Mutating a nanobody against Arabidopsis SKP1-like protein 1A

The starting design was a 120-residue nanobody (VHH) modelled against a largely helical surface of SKP1-like protein 1A from Arabidopsis thaliana.

Target sequence: MSAKKIVLKSSDGESFEVEEAVALESQTIAHMVEDDCVDNGVPLPNVTSKILAKVIEYCKRHVEAAASKAEAVEGAATSDDDLKAWDADFMKIDQATLFELILAANYLNIKNLLDLTCQTVADMIKGKTPEEIRTTFNIKNDFTPEEEEEVRRENQWAFE

Starting nanobody: EVQLLESGGGLVQPGGSLRLSCAASGFTSDLDIMSWVRQAPGKGPEWVSAIILPVDWTDYADSVKGRFTISRDNSKNTLYLQMNSLRAEDTAVYYCAKYEELFGGLVVYRGQGTLVTVSS

Predicted structure:
Amino acid sequence: MSAKKIVLKSSDGESFEVEEAVALESQTIAHMVEDDCVDNGVPLPNVTSKILAKVIEYCKRHVEAAASKAEAVEGAATSDDDLKAWDADFMKIDQATLFELILAANYLNIKNLLDLTCQTVADMIKGKTPEEIRTTFNIKNDFTPEEEEEVRRENQWAFE
Amino acid sequence: EVQLLESGGGLVQPGGSLRLSCAASGFTSDLDIMSWVRQAPGKGPEWVSAIILPVDWTDYADSVKGRFTISRDNSKNTLYLQMNSLRAEDTAVYYCAKYEELFGGLVVYRGQGTLVTVSS
């Protein structure tokens, strides 16, 4: 049986066709659907295609998990641990992507993704020394030595 | 130029209250991740509390839950830590910290700190 599809349009012009249940994980998008404002797709001017793909991946997994739980008649699925493990693996992303996901989850009003991403940031900074925080600092290969030295100067206390 | 300036520390008796302030300037990020970190004499730094804006998400170390409240006045770019029911073990230099993404990693900026002494 084919489910109703919603087209989401990223800020950089990519279109993503998703099942309605997946799109409705966003309360922002849900309001647009209720107002019947989806004829030419839902424009998301603050979410790039890279980030929107991650958001859709999260929402799909959670919709599937909810559907599987509802379908388990006798053996209530023990998939809560599997979903928690999936979420933990999903959060193995660089900090730039994590920060963009926080902003996207806030904009799209996806509460469980917002809680997950904010808790991930909080865990990164809890109990850490400046030296532990510096070890998560990731310098790309395309930086010149001059650019690296400028970054080091501006963050000197964090590297001691 | 990024600047963080803490104030409001001082001497207070056990059971007392104190409010710390942190004036922040030079930040342009849409996402504000800030925390209070403290360092007692002769000990390593200890995270106290964090706030993430504009989401208005907050968290606290177990040792301060129910006694401390983190908040931010966006109109003044000022972070606060309201400290109630103070104990001797809360004696420390308190630092305001801001976290930003730079070159794919997390970078922390910290002020010079403000001393809180809880003593009879």
């Amino acid at each position: 049986m084919s489910a109703k599809k919603i087209v989401l349009k990223s800020s950089d012009g990519e279109s993503f066709e998703v099942e309605e249940a997946v799109a409705l994980e966003s309360q922002t998008i849900a309001h647009m659907v209720e107002d019947d404002c989806v004829d030419n797709g839902v424009p998301l001017p603050n979410v790039t295609s890279k980030i929107l793909a991650k958001v859709i991946e999260y929402c799909k997994r959670h919709v599937e998990a909810a559907a599987s739980k509802a379908e388990a008649v006798e053996g209530a699925a023990t998939s809560d641990d599997d979903l928690k493990a999936w979420d933990a693996d999903f959060m193995k992303i660089d900090q730039a992507t994590l920060f963009e996901l926080i902003l996207a989850a806030n904009y799209l009003n996806i509460k469980n993704l917002l809680d997950l991403t904010c808790q991930t940031v909080a865990d990164m900074i809890k109990g850490k020394t400046p030296e532990e925080i510096r070890t998560t600092f990731n310098i790309k290969n395309d930086f010149t030595p001059e650019e690296e030295e400028e970054v080091r100067r501006e963050n000197q206390w964090a590297f001691e | 130029e990024v600047q963080l300036l803490e104030s409001g520390g001082g001497l207070v008796q056990p059971g007392g209250s104190l409010r710390l302030s942190c004036a922040a300037s030079g930040f342009t990020s849409d996402l504000d991740i800030m925390s209070w970190v403290r360092q007692a004499p002769g000990k390593g730094p200890e995270w106290v509390s964090a706030i993430i804006l504009p989401v208005d998400w907050t968290d606290y170390a177990d040792s301060v839950k129910g006694r401390f409240t983190i908040s931010r006045d966006n109109s003044k770019n000022t972070l606060y830590l309201q400290m109630n029911s103070l104990r001797a073990e809360d004696t420390a230099v308190y630092y305001c910290a801001k976290y930003e993404e730079l070159f794919g990693g997390l970078v922390v900026y910290r002020g010079q700190g403000t001393l809180v002494t809880v003593s009879s």

Every structure and every verdict on binding here was computed, not measured. Numbering runs sequentially along each chain rather than by an antibody scheme.

The nanobody's Leu31 and Ile33 (CDR1) and Ile52 and Val55 (CDR2) covered a hydrophobic target patch including Phe99, Ile102, Leu103, Cys118 and Val121. Nearby, binder Trp57 lay along target Cys118, Gln119 and Ala122, and binder Asp59 formed a salt bridge with target Lys126. CDR3 reached from target Gln95 to Phe137, Phe143 and Trp157. Each design was compared with its parent, the best design up to that point.

Design 1, E101N/G104F/L106G, was predicted to be beneficial and became the parent. In CDR3, Glu101 and Leu106 had both rested against target Phe99. Asn101 now only grazed target Gln95, while binder Phe104 and Gly106 had no steady partner. The nanobody shifted, bringing its Leu102 backbone and Phe103 to target Gln95, so the gain may have come from reseating the loop.

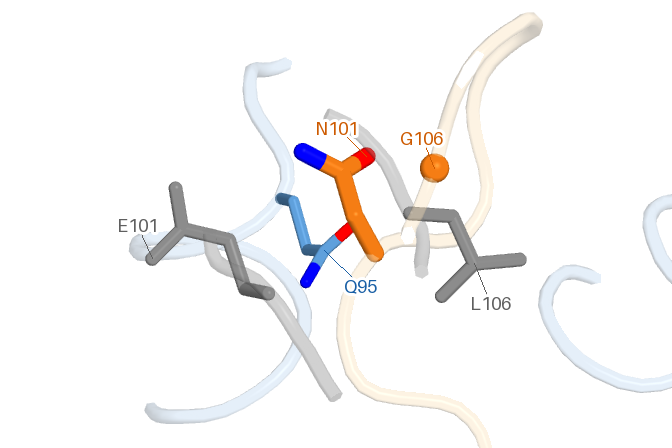
L106G and E101N near target Gln95, with the old binder laid onto the new pose, old side chains gray, new ones orange and target residues blue. In every panel, a dashed line is a polar contact in that particular model; some don't hold up in repeat predictions, and the text doesn't count them.

Design 2, D30E/L102Y/F103G, underperformed in silico. Binder Leu102 had touched target Met124 and hydrogen-bonded to Gln95, whereas the larger tyrosine lay against target Glu100 and Leu103. Binder Glu30 also reached that leucine, but Gly103 lost target Gln95. The shifted pose separated binder Leu31 from target Phe99 and binder Tyr99 from target Ile125, plausibly a poor trade of hydrophobic contact.

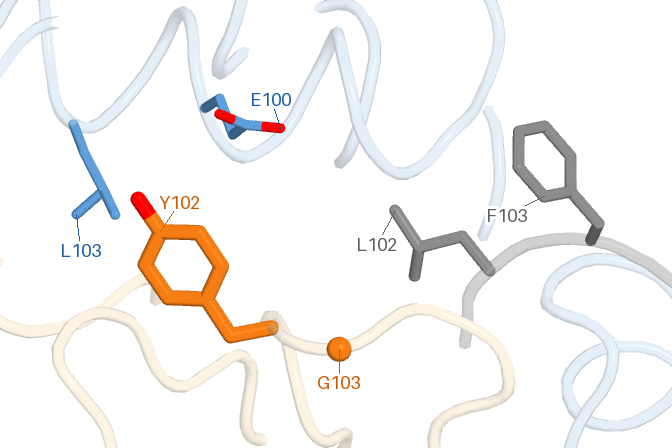
L102Y and F103G with target Glu100 and Leu103, the old binder laid onto the new pose.

Design 3, D30E/V55P/F103G, was predicted to be neutral and was not kept. In CDR2, Pro55 exchanged valine's contacts with target Ile102 and Asn106 for Leu114 and Cys118, while the binder's Gly103 backbone bonded to target Gln95. Since D30E and F103G recurred here, L102Y was the likeliest culprit in design 2.

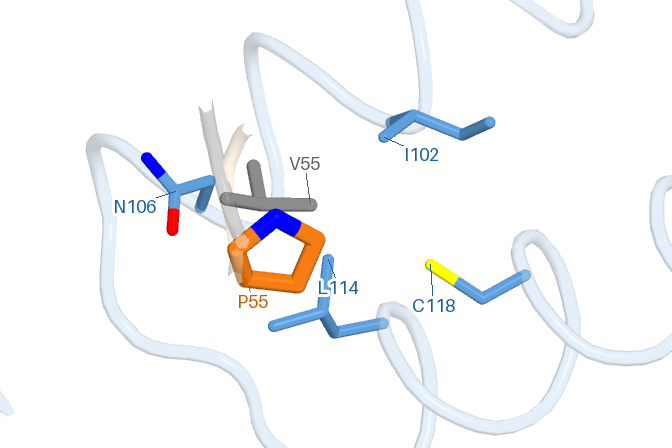
V55P among target Ile102, Asn106, Leu114 and Cys118.

Design 4, S29N/W57Y/V108L, was predicted to be deleterious. Binder Trp57 had hydrogen-bonded to target Asp115 and covered Ala122. Tyrosine did neither, bonding to target Gln119 instead. Binder position 29 stayed out of contact and Leu108 kept valine's partners, which pointed to the smaller ring at 57, although the pose also moved.

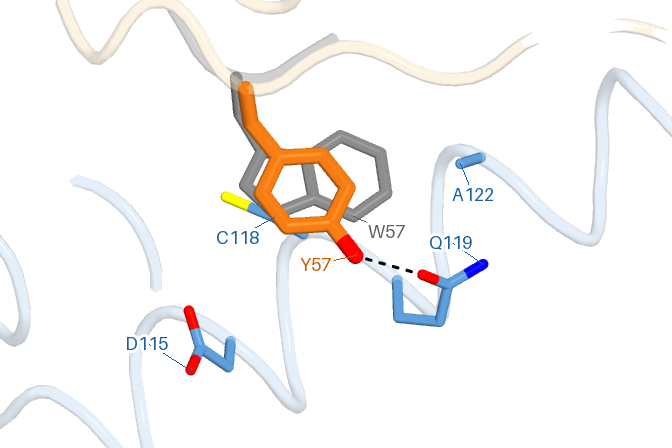
W57Y beside target Asp115, Cys118, Gln119 and Ala122.

Design 5, D32Q/G105P/V107L, slightly outperformed the parent in silico and replaced it. Where binder Gly105 had lacked a partner, the proline backbone hydrogen-bonded to target Thr136. Binder Leu107 brushed the same threonine, and position 32 remained off the interface. Proline may have steadied CDR3 in the shifted pose.

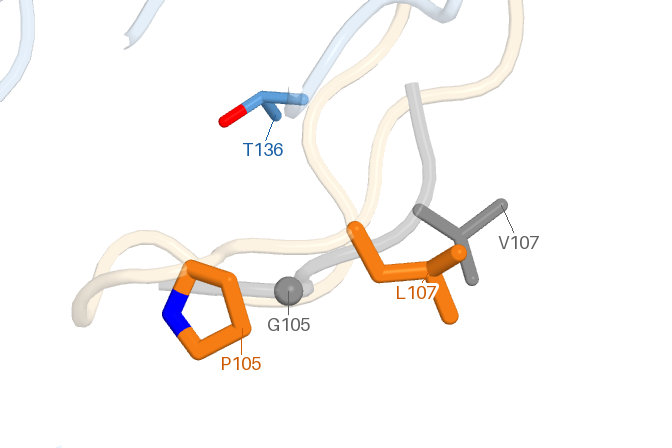
G105P and V107L beside target Thr136.

Design 6, N101E/F104G/L107V, was predicted to be tolerated, without gain, so the parent stood. These reversions swapped binder Phe104's contact with target Glu132 for a backbone bond to target Lys128, while binder positions 101 and 107 remained marginal. Framework contacts were both lost and gained as the pose moved, perhaps cancelling out.

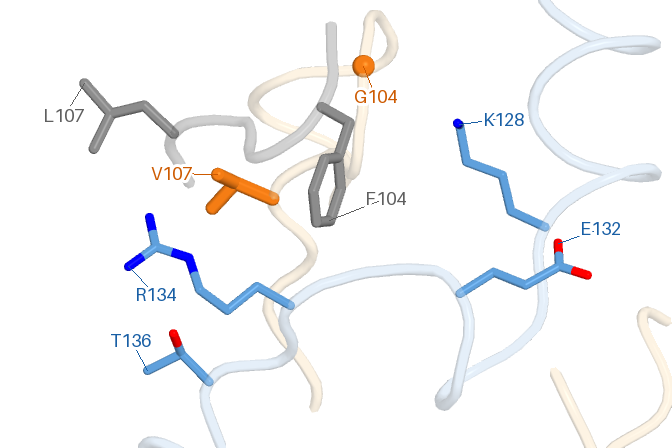
F104G and L107V with target Lys128, Glu132, Arg134 and Thr136.

Design 7, N101D/F104G/P105G, matched the parent in silico and was set aside. Like asparagine, binder Asp101 only skimmed target Gln95. The glycines gave up the contact with target Glu132 and the bond to Thr136, suggesting that neither was essential, though a new bond from framework Gln39 to target Asp142 may have compensated.

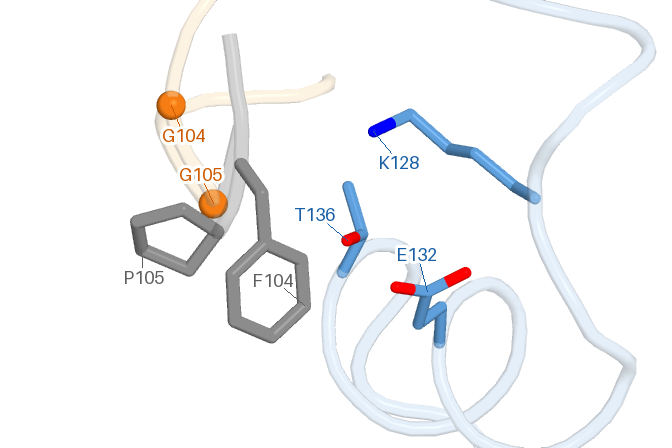
F104G and P105G near target Lys128, Glu132 and Thr136.

Design 8, F103G/F104G/P105G, was also predicted to be neutral, leaving the parent in place. Binder Phe103 had leaned on target Gln95 and Met124, whereas the glycine stretch hardly met the target. These CDR3 side chains apparently contributed little in this parent, or new framework contacts offset their loss.

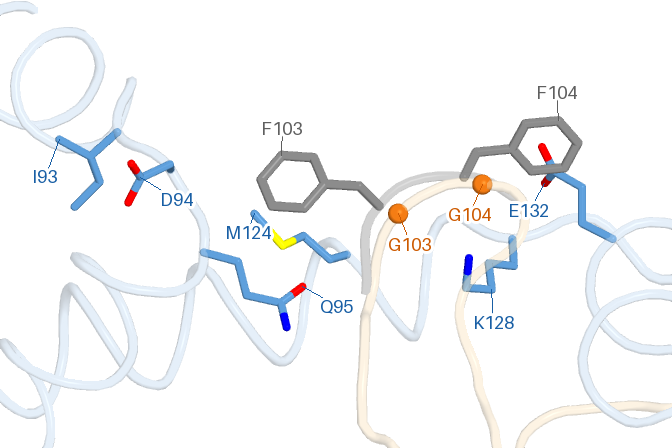
F103G and F104G with target Gln95, Met124, Lys128 and Glu132.

Design 9, I52L/F103Y/P105Q, was predicted to be damaging. Binder Leu52 retained target Cys118 and Val121, and Tyr103 added a hydrogen bond to the backbone of target Ile93. Binder Gln105 lost the bond to target Thr136, but that loss had been tolerated before. The contacts did not explain this result.

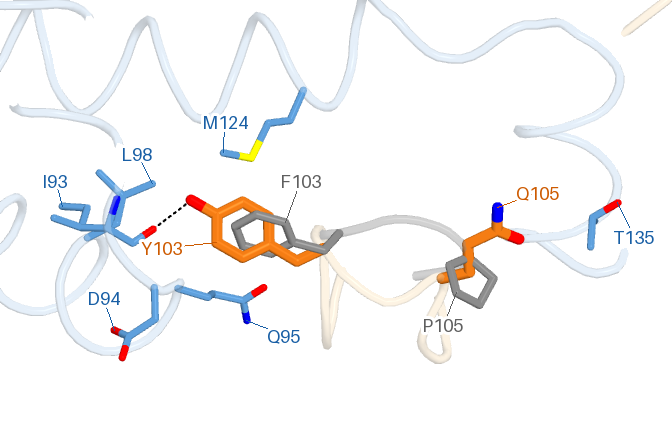
F103Y and P105Q with target Ile93, Asp94, Gln95, Met124 and Thr135.

Design 10, L31Y/P105H/L107K, underperformed the parent in silico. In CDR1, Leu31 had nestled against target Phe99, Ile102 and Leu103, and tyrosine lost Ile102. A flat, polar-tipped ring may fit this patch less well than a branched aliphatic chain. Binder His105 and Lys107 also loosened contact with target Thr136, so the cause was not isolated.

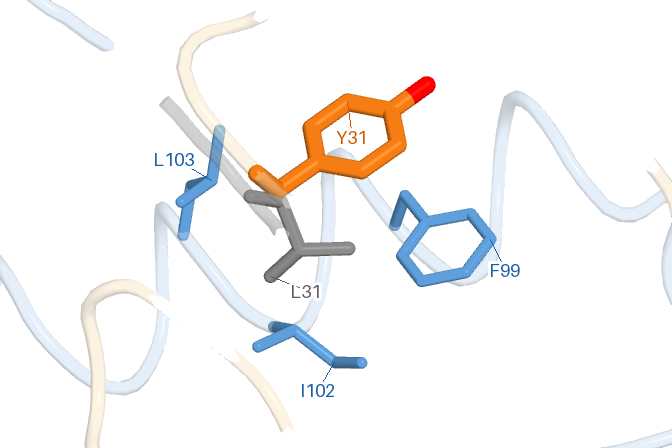
L31Y with target Phe99, Ile102 and Leu103.

Design 11, I52Y/W57M/P105Q, was predicted to be severely deleterious. The parent's Ile52 and Trp57 had together covered target Cys118, Gln119, Val121 and Ala122. The mutant could not be placed reliably, so its contacts were unknown. Crowding at binder position 52 and loss of the broad ring at 57 may have disrupted the CDR2 face.

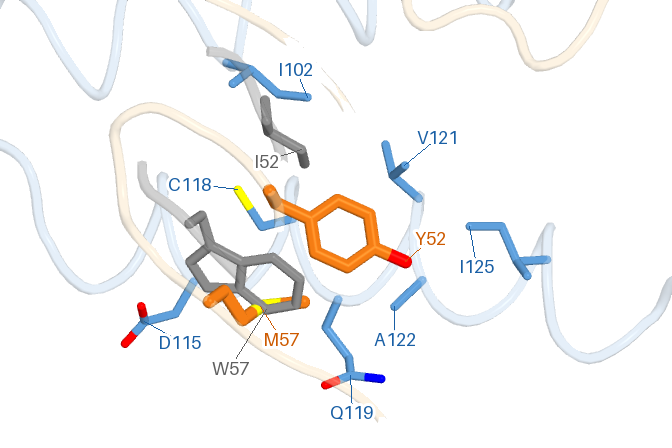
W57M and I52Y with target residues including Asp115, Cys118, Val121 and Ala122.

Design 12, N101S/L102T/V108G, was predicted to be advantageous and was carried forward. Binder Val108 had rested on target Thr136 and Phe137, while glycine made a backbone-to-backbone hydrogen bond with Thr136. Binder Ser101 stayed peripheral, and Thr102 gave up leucine's place against target Phe99, Val121, Met124 and Ile125. Binder Phe104 now occupied that hydrophobic site, with Pro105 against target Met124 and Lys128. Either the aromatic filling or the closer backbone approach could have helped.

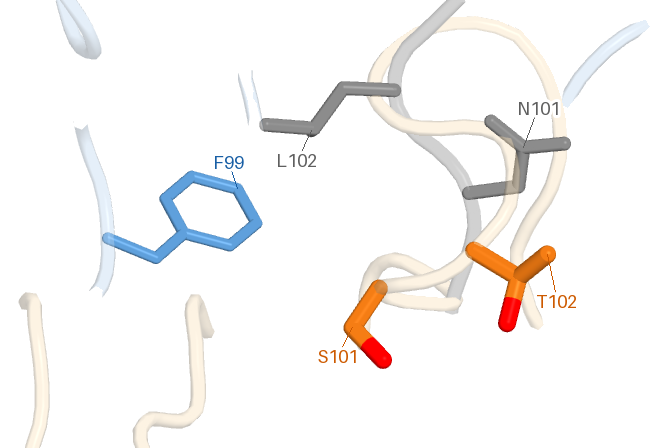
L102T and N101S near target Phe99, the old binder laid onto the new pose.

Design 13, D59E/P105E/L107S, underperformed its new parent in silico. Binder Glu59 kept the salt bridge to target Lys126 but lost aspartate's hydrogen bond to Gln119, and binder Trp57 lost target Asp115 and Ala122. Binder Glu105 abandoned proline's contacts, while position 107 stayed marginal. The longer acid at 59 may have disturbed CDR2, though the CDR3 loss could matter as much.

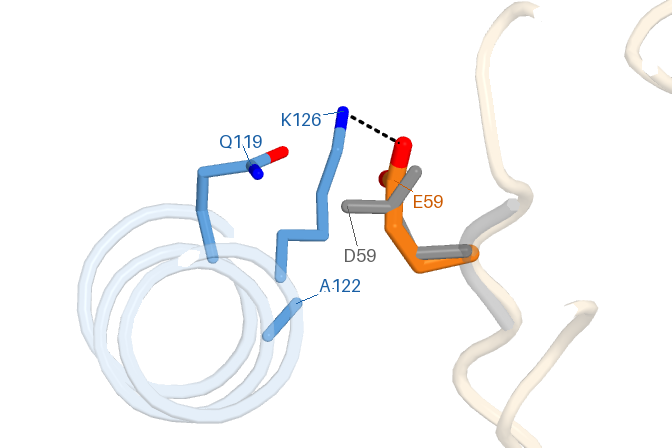
D59E beside target Gln119, Ala122 and Lys126.

Design 14, W57F/L107Q/G108Q, was predicted to be deleterious. Smaller than tryptophan and lacking its ring NH, binder Phe57 lost target Ala122 and the bond to Asp115. Binder Gln108 touched target Thr136 and Phe137 without glycine's backbone bond, and Gln107 found no partner. Changes in either loop could have accounted for the decline.

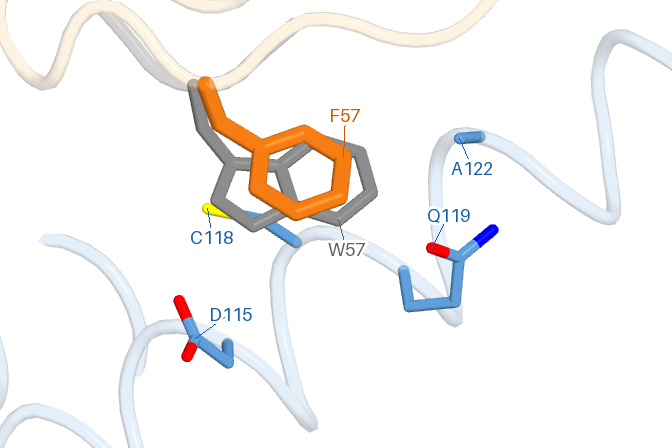
W57F with target Asp115, Cys118, Gln119 and Ala122.

Design 15, A97F/F104Q/G106S, was predicted to be highly damaging. Polar Gln104 left the hydrophobic site that binder Phe104 had filled. Removing this ring had been tolerated earlier, probably because binder Leu102 held the site in that parent. Bulky Phe97 met target Ile139 instead of Phe137, and Ser106 bonded to target Asn138 instead of Thr136. The pose shifted and framework Val37 lost target Ile133 and Phe137, so no single mutation could be blamed.

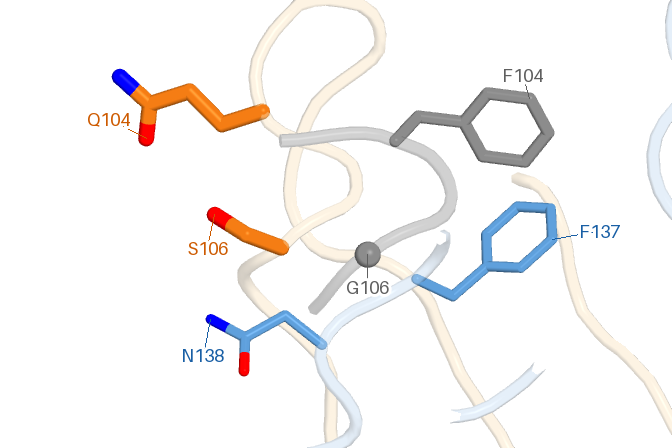
F104Q and G106S with target Phe137 and Asn138, the old binder laid onto the new pose.

Design 12 was the best overall, combining the mutations of designs 1, 5 and 12. It far outperformed the starting nanobody in silico, and its interface was predicted with confidence.

Final nanobody: EVQLLESGGGLVQPGGSLRLSCAASGFTSDLQIMSWVRQAPGKGPEWVSAIILPVDWTDYADSVKGRFTISRDNSKNTLYLQMNSLRAEDTAVYYCAKYESTFFPGLGYRGQGTLVTVSS

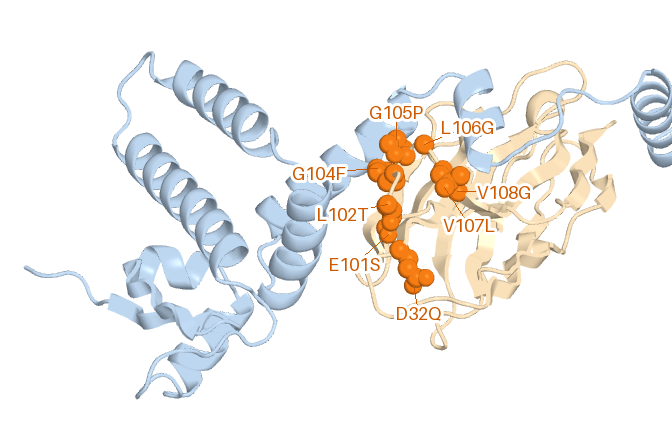
The final complex, with the target pale blue, the binder pale orange and side chains that differ from the start shown as orange spheres.

For this target, the predictions favored hydrophobic cover from target Phe99 to Ile125. On the binder, that meant aliphatic side chains at 31, 33, 52 and 55, plus a large nonpolar CDR3 residue, finally Phe104, against target Phe99, Val121 and Met124. At the polar edge, they favored binder Trp57 bonding to target Asp115, and the short acid Asp59 pairing with target Gln119 and Lys126. Around target Thr136 and Phe137, they favored small binder residues, Ala97, Gly106 and Gly108, with the glycines bonding through their backbones and with Tyr99 and framework Val37, Pro45 and Arg110 extending the interface.

The predictions disfavored designs that replaced binder Trp57 or Ile52, lengthened Asp59, put aromatic bulk at 31, 97 or 102, or made 104 polar once it filled the hydrophobic site. Because mutations always came in groups, each of these preferences remains an inference.